# Designing a nanobody against a bacterial nuclear transport factor 2 family protein

The starting design is a 116-residue nanobody with no well-defined position on its target, a bacterial protein of the nuclear transport factor 2 family. Every structure and binding effect described here comes from computation, not from experiment.

Target sequence: MQPEEIRAIIKQAGDAWVKEDAEAFASLFGQEGEFIVPGNRWVGRDTIRDVAEGFFKSYSNIKVEIKQIIIEGDRAAVEWYWEDREDATNRLNRADDAIVIEFKNDQIVRFREYIDTQTWGG

Starting nanobody: QVQLQESGGGLVQPGGSLRLSCAASGDISSIDLMGWYRQSPGKQRELVATIYKDGSTKHVYSVKGRFTISRENAKNAWYLQMNSLKPEDTGVYYCHAVYGRFQASWGQGTQVTVSS

Structure prediction before any mutation:
């Protein structure tokens, strides 16, 4: 893939979270794509959609600010700022994420997040 | 944090039924969704059904019409009603709670064996 295509998909992933659009996020993945976070791994577009949809039922006001994208071939590393609000408590949650992404056939095949909440007080 | 314990597994004939239960303790109000997963021999764990905080549900195609996820708030319990069981439904079934930013708890699993 070209670097500009990779950057476009990464922006679309961030925008999908901000727009609370589970289908838009899941559609960026290949049919057997992996979404990985600390302690959890989900495989397949339908599963990824369901997880995101569940998140949006409890969290809102999502902000994503891309800080850096490093591209090598069909792989990327992304740093972005994350913010959300827990609806039940109005608690503001903030994190710095590092994401390692692998691409094939213009689709995400692996999206692995490392989530640092410690900088923002946990 | 949430602790989860499954029960209700066992040996059943093809075409039979089982009801799996998942008992939850701890901060139950923090759970955003519950899922039932299964792990067949030699395979990775796969999602079977999800129930969201608002009570809506989703089931994967292979179990739709045969399995039903449900919730009983008074007992802090979740269920998977499994009807018309097939040998390919054999596996270890896990309940799974998601809360916070994709934080989760897993139960220890309950064995379901469908065999003639």
């Amino acid at each position: 893939m070209q670097p500009e295509e990779i950057r476009a998909i990464i922006k679309q992933a961030g925008d999908a979270w901000v727009k609370e659009d589970a289908e838009a996020f899941a559609s960026l993945f290949g049919q057997e794509g992996e979404f990985i976070v600390p302690g959890n791994r989900w495989v397949g577009r339908d599963t990824i959609r369901d997880v995101a949809e569940g998140f949006f039922k409890s969290y809102s006001n999502i902000k994503v600010e891309i800080k850096q994208i490093i591209i090598e071939g069909d792989r990327a590393a992304v740093e972005w700022y994350w913010e959300d609000r827990e609806d039940a408590t109005n608690r503001l949650n903030r994190a710095d994420d590092a994401i390692v992404i692998e691409f094939k056939n213009d689709q995400i095949v692996r999206f692995r997040e490392y989530i640092d909440t410690q900088t923002w007080g946990g | 944090q949430v602790q989860l314990q499954e029960s209700g597994g066992g040996l059943v004939q093809p075409g039979g039924s089982l009801r799996l239960s998942c008992a939850a303790s701890g901060d139950i109000s923090s759970i955003d969704l519950m899922g039932w997963y299964r792990q067949s021999p030699g395979k990775q764990r796969e999602l079977v059904a999800t129930i969201y905080k608002d009570g809506s549900t989703k089931h994967v195609y292979s179990v739709k019409g045969r399995f039903t996820i449900s919730r009983e708030n008074a007992k802090n319990a979740w269920y998977l009603q499994m009807n018309s069981l097939k040998p390919e439904d054999t596996g270890v079934y896990y309940c799974h709670a998601v809360y916070g930013r994709f934080q989760a708890s897993w139960g220890q699993g309950t064995q379901v064996t469908v065999s003639s």

Residues are numbered sequentially along each chain, not by an antibody scheme. All changes are in the binder, whose three variable loops are CDR1, CDR2 and CDR3.

## 1. D32N/Y52Q/K58R

Problem: D32 in CDR1 and Y52 and K58 in CDR2 have no contacts that can be trusted. What does D32N/Y52Q/K58R do?

Solution: The modelled interface improves greatly, making this the current lead. Along a target helix, N32 rests on G54, Q52 touches E53 and hydrogen-bonds to the backbone of D50 and G54, and R58 meets D46 and forms a salt bridge with D50. Shedding a negative charge may suit this acidic stretch, though no change can be credited alone.

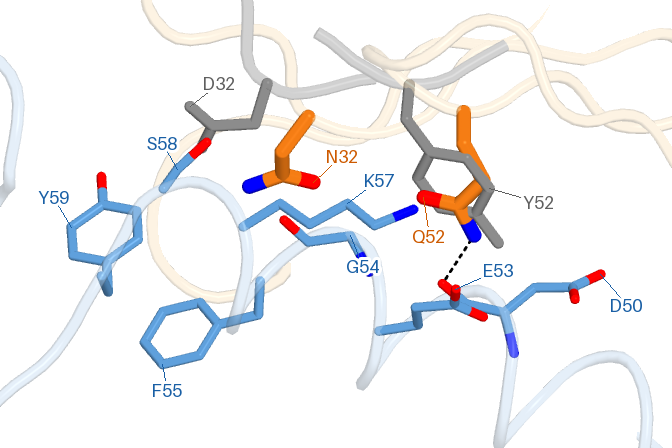
Y52Q and D32N near target D50, E53 and G54, with old side chains gray, new ones orange and target residues blue. The close-ups each come from a single predicted structure, whose polar contacts are dashed; the discussion ignores those that don't recur across predictions.

## 2. S56A/V98E/F102L

Problem: In CDR2, S56 grazes target K57. In CDR3, V98 leans on target W42, and F102 nestles among target W17, F35, V37, W42, V51 and F55. How does S56A/V98E/F102L fare?

Solution: It is predicted to be strongly deleterious. The pose shifts, A56 and E98 find no lasting partner, and L102 loses target W17 and V37. Leucine probably underfills the hydrophobic pocket, while glutamate is a poor substitute for valine against a tryptophan.

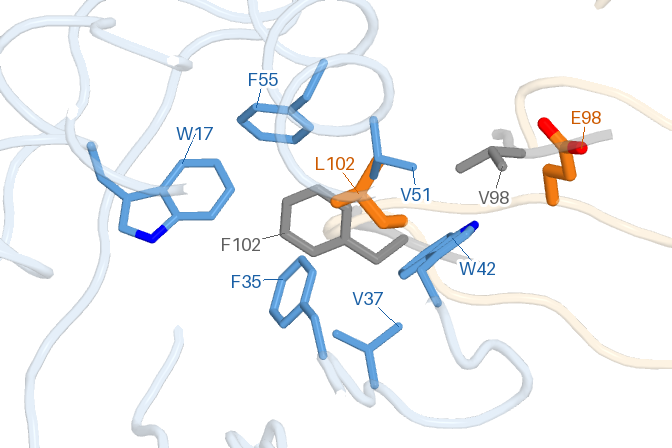
F102L and V98E with target W17, F35, V37, W42, V51 and F55.

## 3. Q103K

Problem: Q103 in CDR3 has no consistent contact with the target. Does Q103K matter?

Solution: The predicted effect is positive, and Q103K joins the current lead. The lysine only brushes target N40, too little to explain the gain.

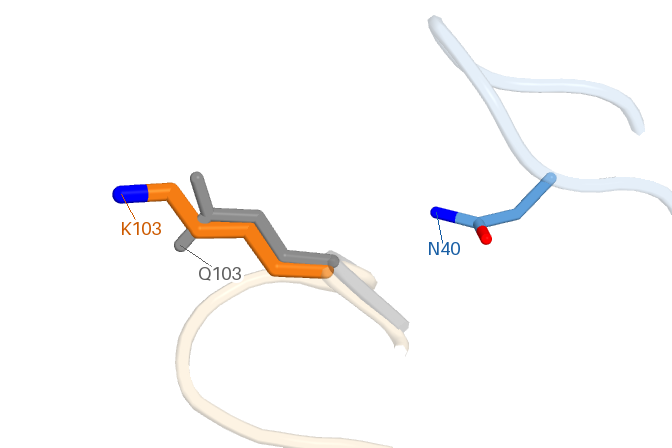
Q103K beside target N40.

## 4. T50S/K53L/F102G

Problem: In CDR2, T50 touches and hydrogen-bonds to target D50, and K53 hydrogen-bonds to target S58. F102 occupies its pocket. What follows from T50S/K53L/F102G?

Solution: The modelled interface deteriorates sharply. S50 keeps its hydrogen bond, but L53 cannot make one. G102 retains only a backbone bond to target N40, and the emptied pocket is the likeliest major cost.

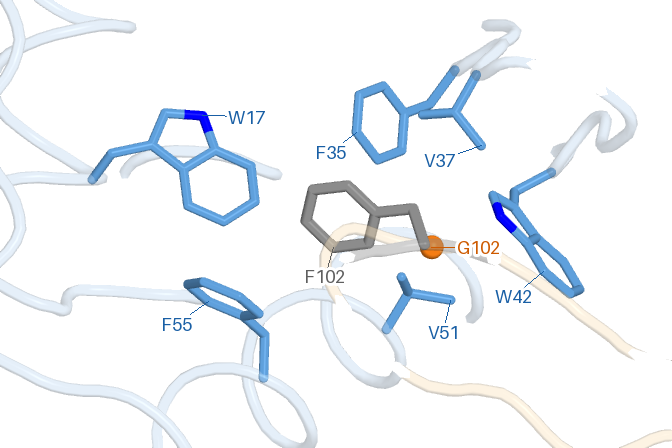
F102G with target W17, F35, V37, W42, V51 and F55.

## 5. N32D/Q52F/R58D

Problem: N32 rests on target G54, Q52 bonds to the helix backbone, and R58 pairs with target D50. Where does N32D/Q52F/R58D leave the design?

Solution: It is predicted to be neutral, so the current lead stays. D32 hydrogen-bonds to target S58, and F52 spreads over target D50, E53, G54 and K57. D58, however, puts a negative charge beside target D50. Better packing and worse charge pairing may cancel out.

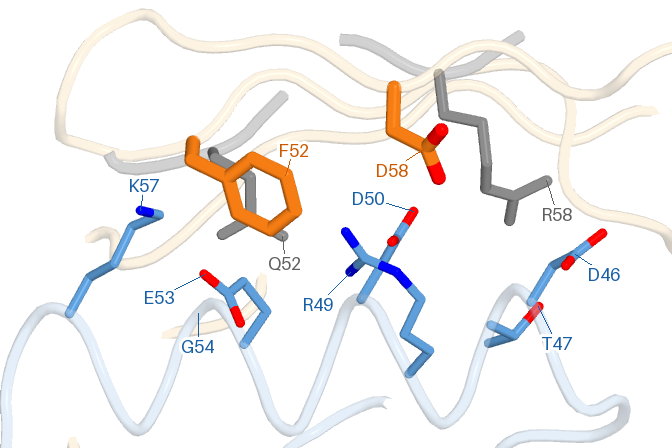
Q52F and R58D with target D46, D50, E53, G54 and K57.

## 6. N32H/Q52R

Problem: N32 and Q52 both lie against target G54, with Q52 also touching target E53. What comes of the larger side chains in N32H/Q52R?

Solution: The pair is expected to hurt badly. H32 reaches target F55 and Y59, and R52 forms a salt bridge with target E53, but binder L33 and T50 lose interactions with target D50. The new contacts may come at the price of a close fit along the helix.

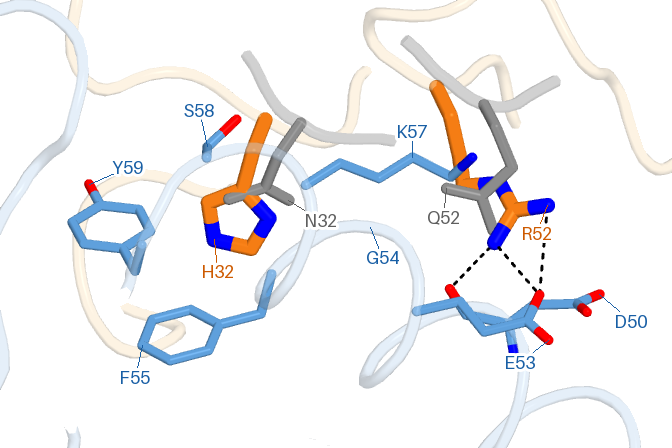
Q52R and N32H with target D50, E53, G54, F55 and Y59.

## 7. Q52F/Y99W

Problem: Q52 hydrogen-bonds to the backbone of target D50 and G54, while Y99 in CDR3 has no regular partner. What is the effect of Q52F/Y99W?

Solution: The modelled interface improves, and both changes enter the current lead. F52 covers target D50, E53, G54 and K57, and binder framework residue Y37 now meets target T47. Glycine leaves a flat patch on a helix, which plausibly suits a ring. W99 makes no lasting contact, but an indirect contribution remains possible.

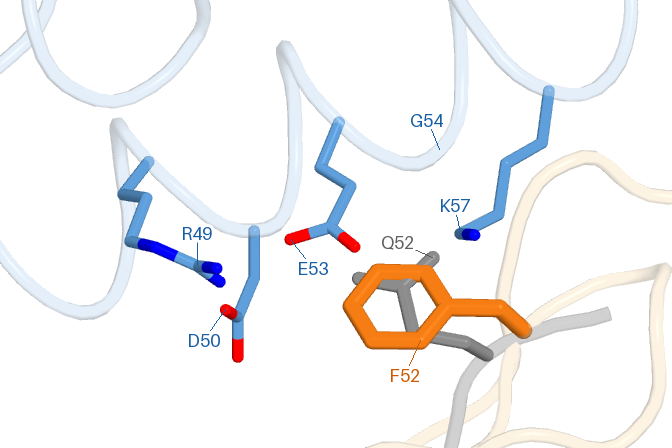
Q52F with target D50, E53, G54 and K57.

## 8. R101F/A104Y

Problem: In CDR3, R101 lies against target F55, W82 and I115 and forms salt bridges with target D97 and E113. A104 touches target N40 and W42. Does R101F/A104Y help or hurt?

Solution: It is expected to hurt. F101 keeps the packing and adds target W120, but cannot pair with the acids, a likely cost. Y104 trades target W42 for G39, and binder F102 loses its backbone bond to target N40.

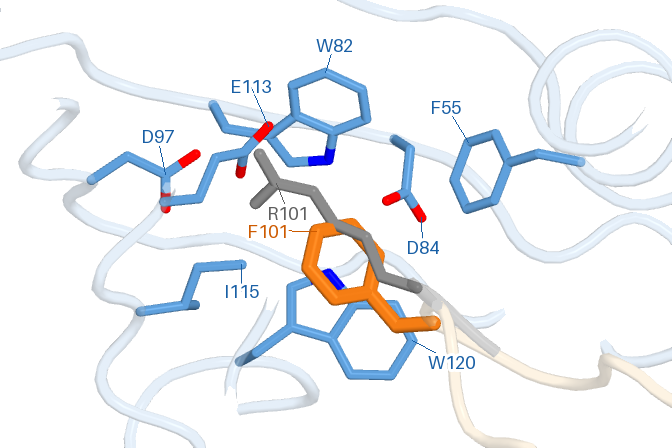
R101F with target F55, W82, D97, E113, I115 and W120.

## 9. F52S/R58K/R101Y

Problem: F52 covers the target helix, while R58 pairs with target D50 and R101 with target D97 and E113. How does F52S/R58K/R101Y compare?

Solution: The predicted effect is strongly negative. S52 holds only target K57, K58 scarcely reaches target D50, and Y101 keeps its hydrophobic neighbors without the salt bridges. Even lysine does not reproduce arginine's contacts here, and losses at all three sites probably add up.

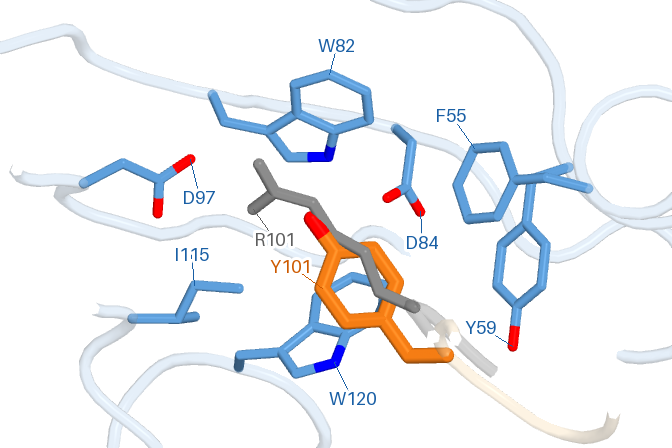
R101Y with target F55, W82, D97 and I115.

## 10. G55D

Problem: G55 in CDR2 makes no sustained contact with the target. What happens with G55D?

Solution: The change is predicted to be neutral and is not kept. The aspartate also has no partner, so this position seems to lie outside the interface.

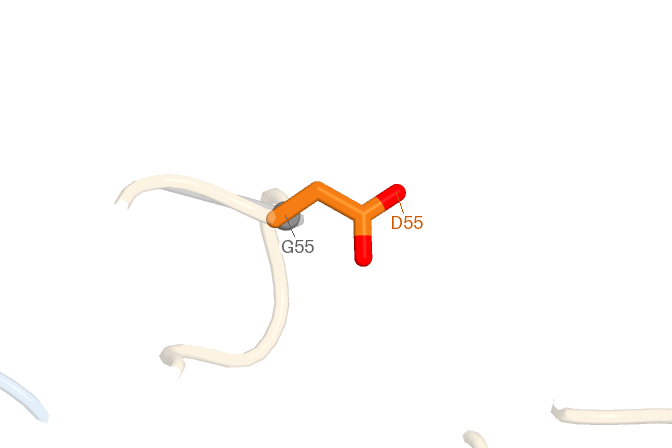
G55D, with no target residue close enough to be drawn.

## 11. I31L/T50N

Problem: I31 in CDR1 has no stable target contact, and T50 both touches and hydrogen-bonds to target D50. What does I31L/T50N bring?

Solution: This pair is predicted to be beneficial and gives the new current lead. L31 stays clear of the target, and N50 keeps a hydrogen bond to target D50. An amide is a reasonable donor for a carboxylate, but the contacts do not account for the improvement.

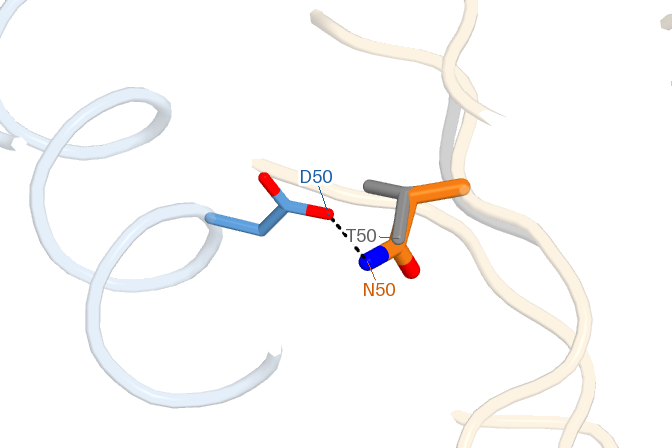
T50N beside target D50.

## 12. N50D/G100R/A104G

Problem: N50 hydrogen-bonds to target D50. In CDR3, G100 skims target F55 and Y59, and A104 sits on target N40 and W42. How does N50D/G100R/A104G turn out?

Solution: The modelled interface deteriorates severely. The binder's new D50 faces the target's D50, R100 approaches target R91, and G104 loses target W42. Two like-charge pairs and lost packing are the probable causes.

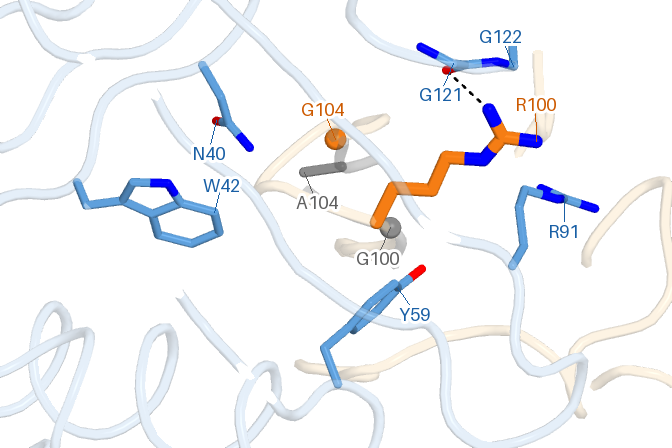
G100R and A104G with target N40, W42, Y59 and R91.

## 13. K53V/D54S/F102P

Problem: K53 lightly touches target K57, S58 and A88, and D54 in CDR2 forms a salt bridge with target K57. F102 fills its pocket and bonds through its backbone to target N40. What results from K53V/D54S/F102P?

Solution: It is predicted to be highly deleterious, and no reliable pose remains. There are no new contacts to inspect, but proline lacks both an aromatic ring and a backbone NH, and serine has no charge to offer target K57. Either change could contribute.

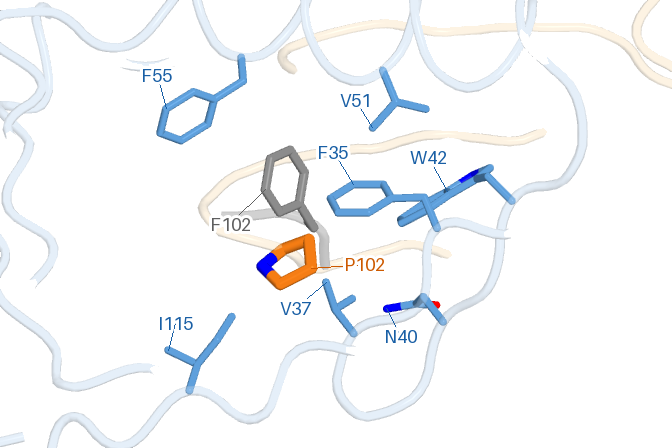
F102P laid onto the earlier design's pose, with target F35, V37, N40, W42, V51 and F55.

## 14. N32D/N50T/K53R

Problem: N32 touches target G54 and hydrogen-bonds to target S58, N50 bonds to target D50, and K53 is at the edge of contact. What does N32D/N50T/K53R do?

Solution: The predicted effect is negative. D32 and T50 preserve the old contacts and R53 adds a bond to target S58, although binder L33 slips off target D50. These small differences leave the decline unexplained, but the design does undo two changes from earlier successful combinations.

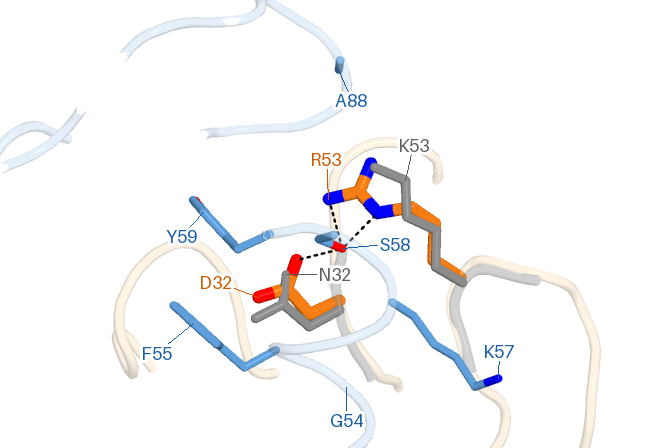
N32D and K53R with target G54, K57, S58 and A88.

## 15. V98S/F102Y

Problem: V98 leans on target W42, and F102 touches six hydrophobic target residues. How does adding hydroxyl groups through V98S/F102Y play out?

Solution: The modelled interface deteriorates. S98 lets go of target W42. Y102 keeps target W17, F35, V37 and W42 but loses V51 and F55, suggesting that the pocket accommodates the ring less well with a polar tip.

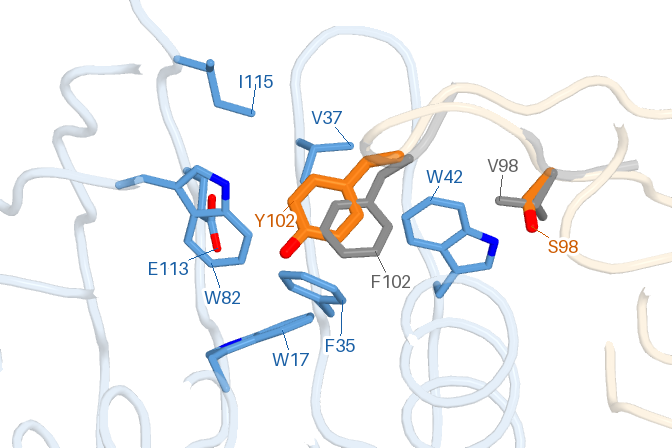
F102Y and V98S with target W17, F35, V37 and W42.

## 16. K53M/R101Q

Problem: K53 has only glancing contacts, and R101 bridges target D97 and E113. What is the outcome when K53M/R101Q removes both charges?

Solution: The design is predicted to be deleterious. M53 settles against target K57 and S58, while Q101 hydrogen-bonds to target D84 and touches target F55, Y59 and N93. One neutral bond probably cannot replace two salt bridges and the packing against target W82 and I115.

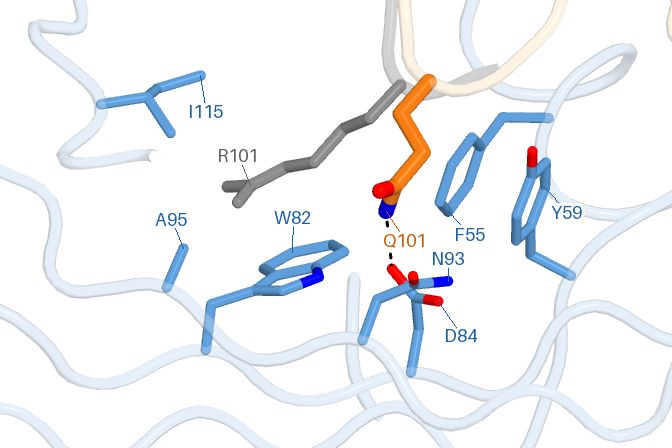
R101Q with target F55, Y59, W82, D84, N93 and I115.

## 17. L33Q/R58Y/R101I

Problem: L33 in CDR1 rests on target D50 and V51. R58 now pairs with target D50 and E53, though it lies near target R49, and R101 has its two salt bridges. How does L33Q/R58Y/R101I perform?

Solution: It is expected to hurt. Q33 barely reaches the helix, Y58 touches only target D50, and I101 only target F55. The loss of four salt bridges and some packing likely outweighs any relief from repulsion by target R49.

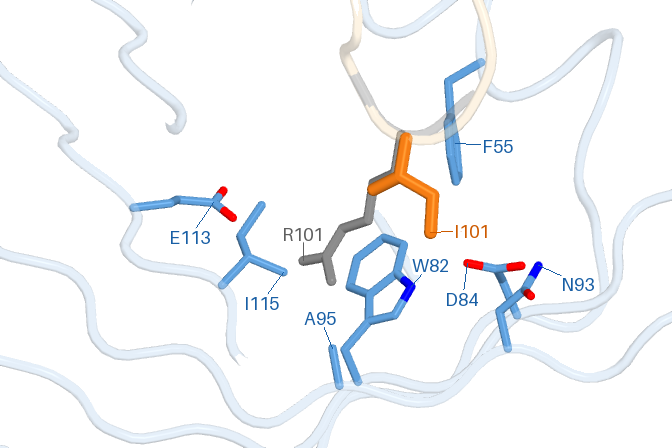
R101I with target F55, W82, E113 and I115.

## 18. F52V/G100I

Problem: F52 spans target D50, E53, G54 and K57, and G100 skims target F55 and Y59. What do the branched side chains of F52V/G100I do?

Solution: The predicted effect is large and negative. V52 retains only target E53, and I100 merely grazes target Y59. Binder R58 and R101 each lose a salt bridge too. Valine seems too small to cover the helix, and replacing glycine may distort CDR3.

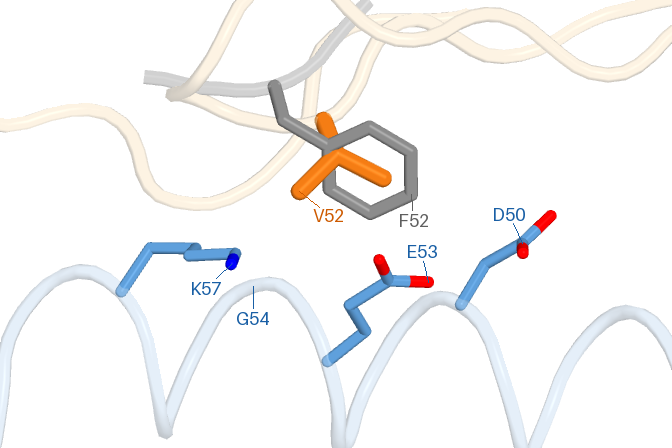
F52V with target D50, E53, G54 and K57.

## 19. N32L/F52I/K53L

Problem: N32 hydrogen-bonds to target S58, F52 lies across the helix, and K53 makes light contacts near target K57. What comes of N32L/F52I/K53L?

Solution: The modelled interface deteriorates markedly. L32 touches target G54 and F55 but loses the hydrogen bond, I52 reaches only target E53 and G54, and L53 rests on target S58. Binder H96 also loses its bond to target W42. Hydrophobicity alone apparently cannot replace the ring's broad face.

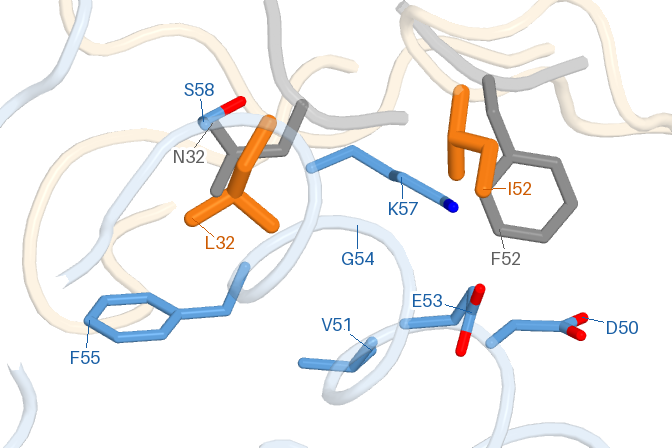
F52I and N32L with target D50, E53, G54, F55, K57 and S58.

## What the target wants

The best design is number 11, which carries I31L/D32N/T50N/Y52F/K58R/Y99W/Q103K relative to the start. Its modelled interface is greatly improved and confidently placed.

Final nanobody: QVQLQESGGGLVQPGGSLRLSCAASGDISSLNLMGWYRQSPGKQRELVANIFKDGSTRHVYSVKGRFTISRENAKNAWYLQMNSLKPEDTGVYYCHAVWGRFKASWGQGTQVTVSS

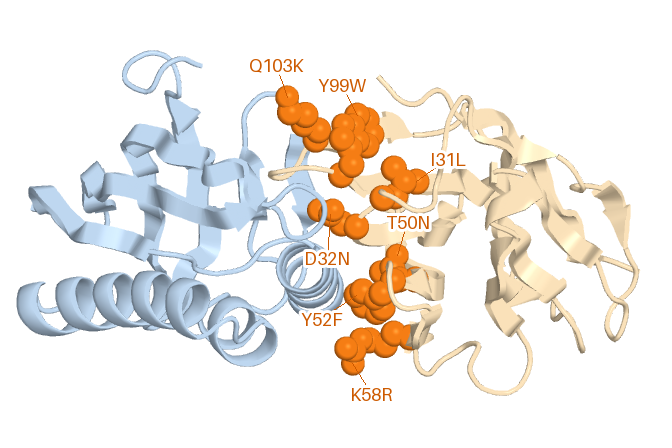
The final complex, with the target pale blue, the binder pale orange and side chains that differ from the start as orange spheres.

Most changes were tested in groups, so preferences at single positions are inferences. In CDR3, the predictions favor phenylalanine at 102 for the pocket of target W17, F35, V37, W42, V51 and F55. They favor arginine at 101, which both packs against hydrophobic residues and pairs with target D97 and E113. Every design replacing either fares worse. Binder H96, V98 and A104 surround target W42, and lysine is preferred to glutamine at 103 for reasons that remain unclear.

Along the target helix, the predictions favor phenylalanine at binder position 52 over target G54, leucine at 33 against target V51, and asparagines at 32 and 50 to bond with target S58 and D50. Binder R58 complements target D50 and E53, and binder D54 complements target K57.

The predictions argue against shrinking the rings at binder positions 52 and 102, adding a polar tip at 102, removing the charge at 101, enlarging G100, or placing an acid at 50 opposite the target's own D50.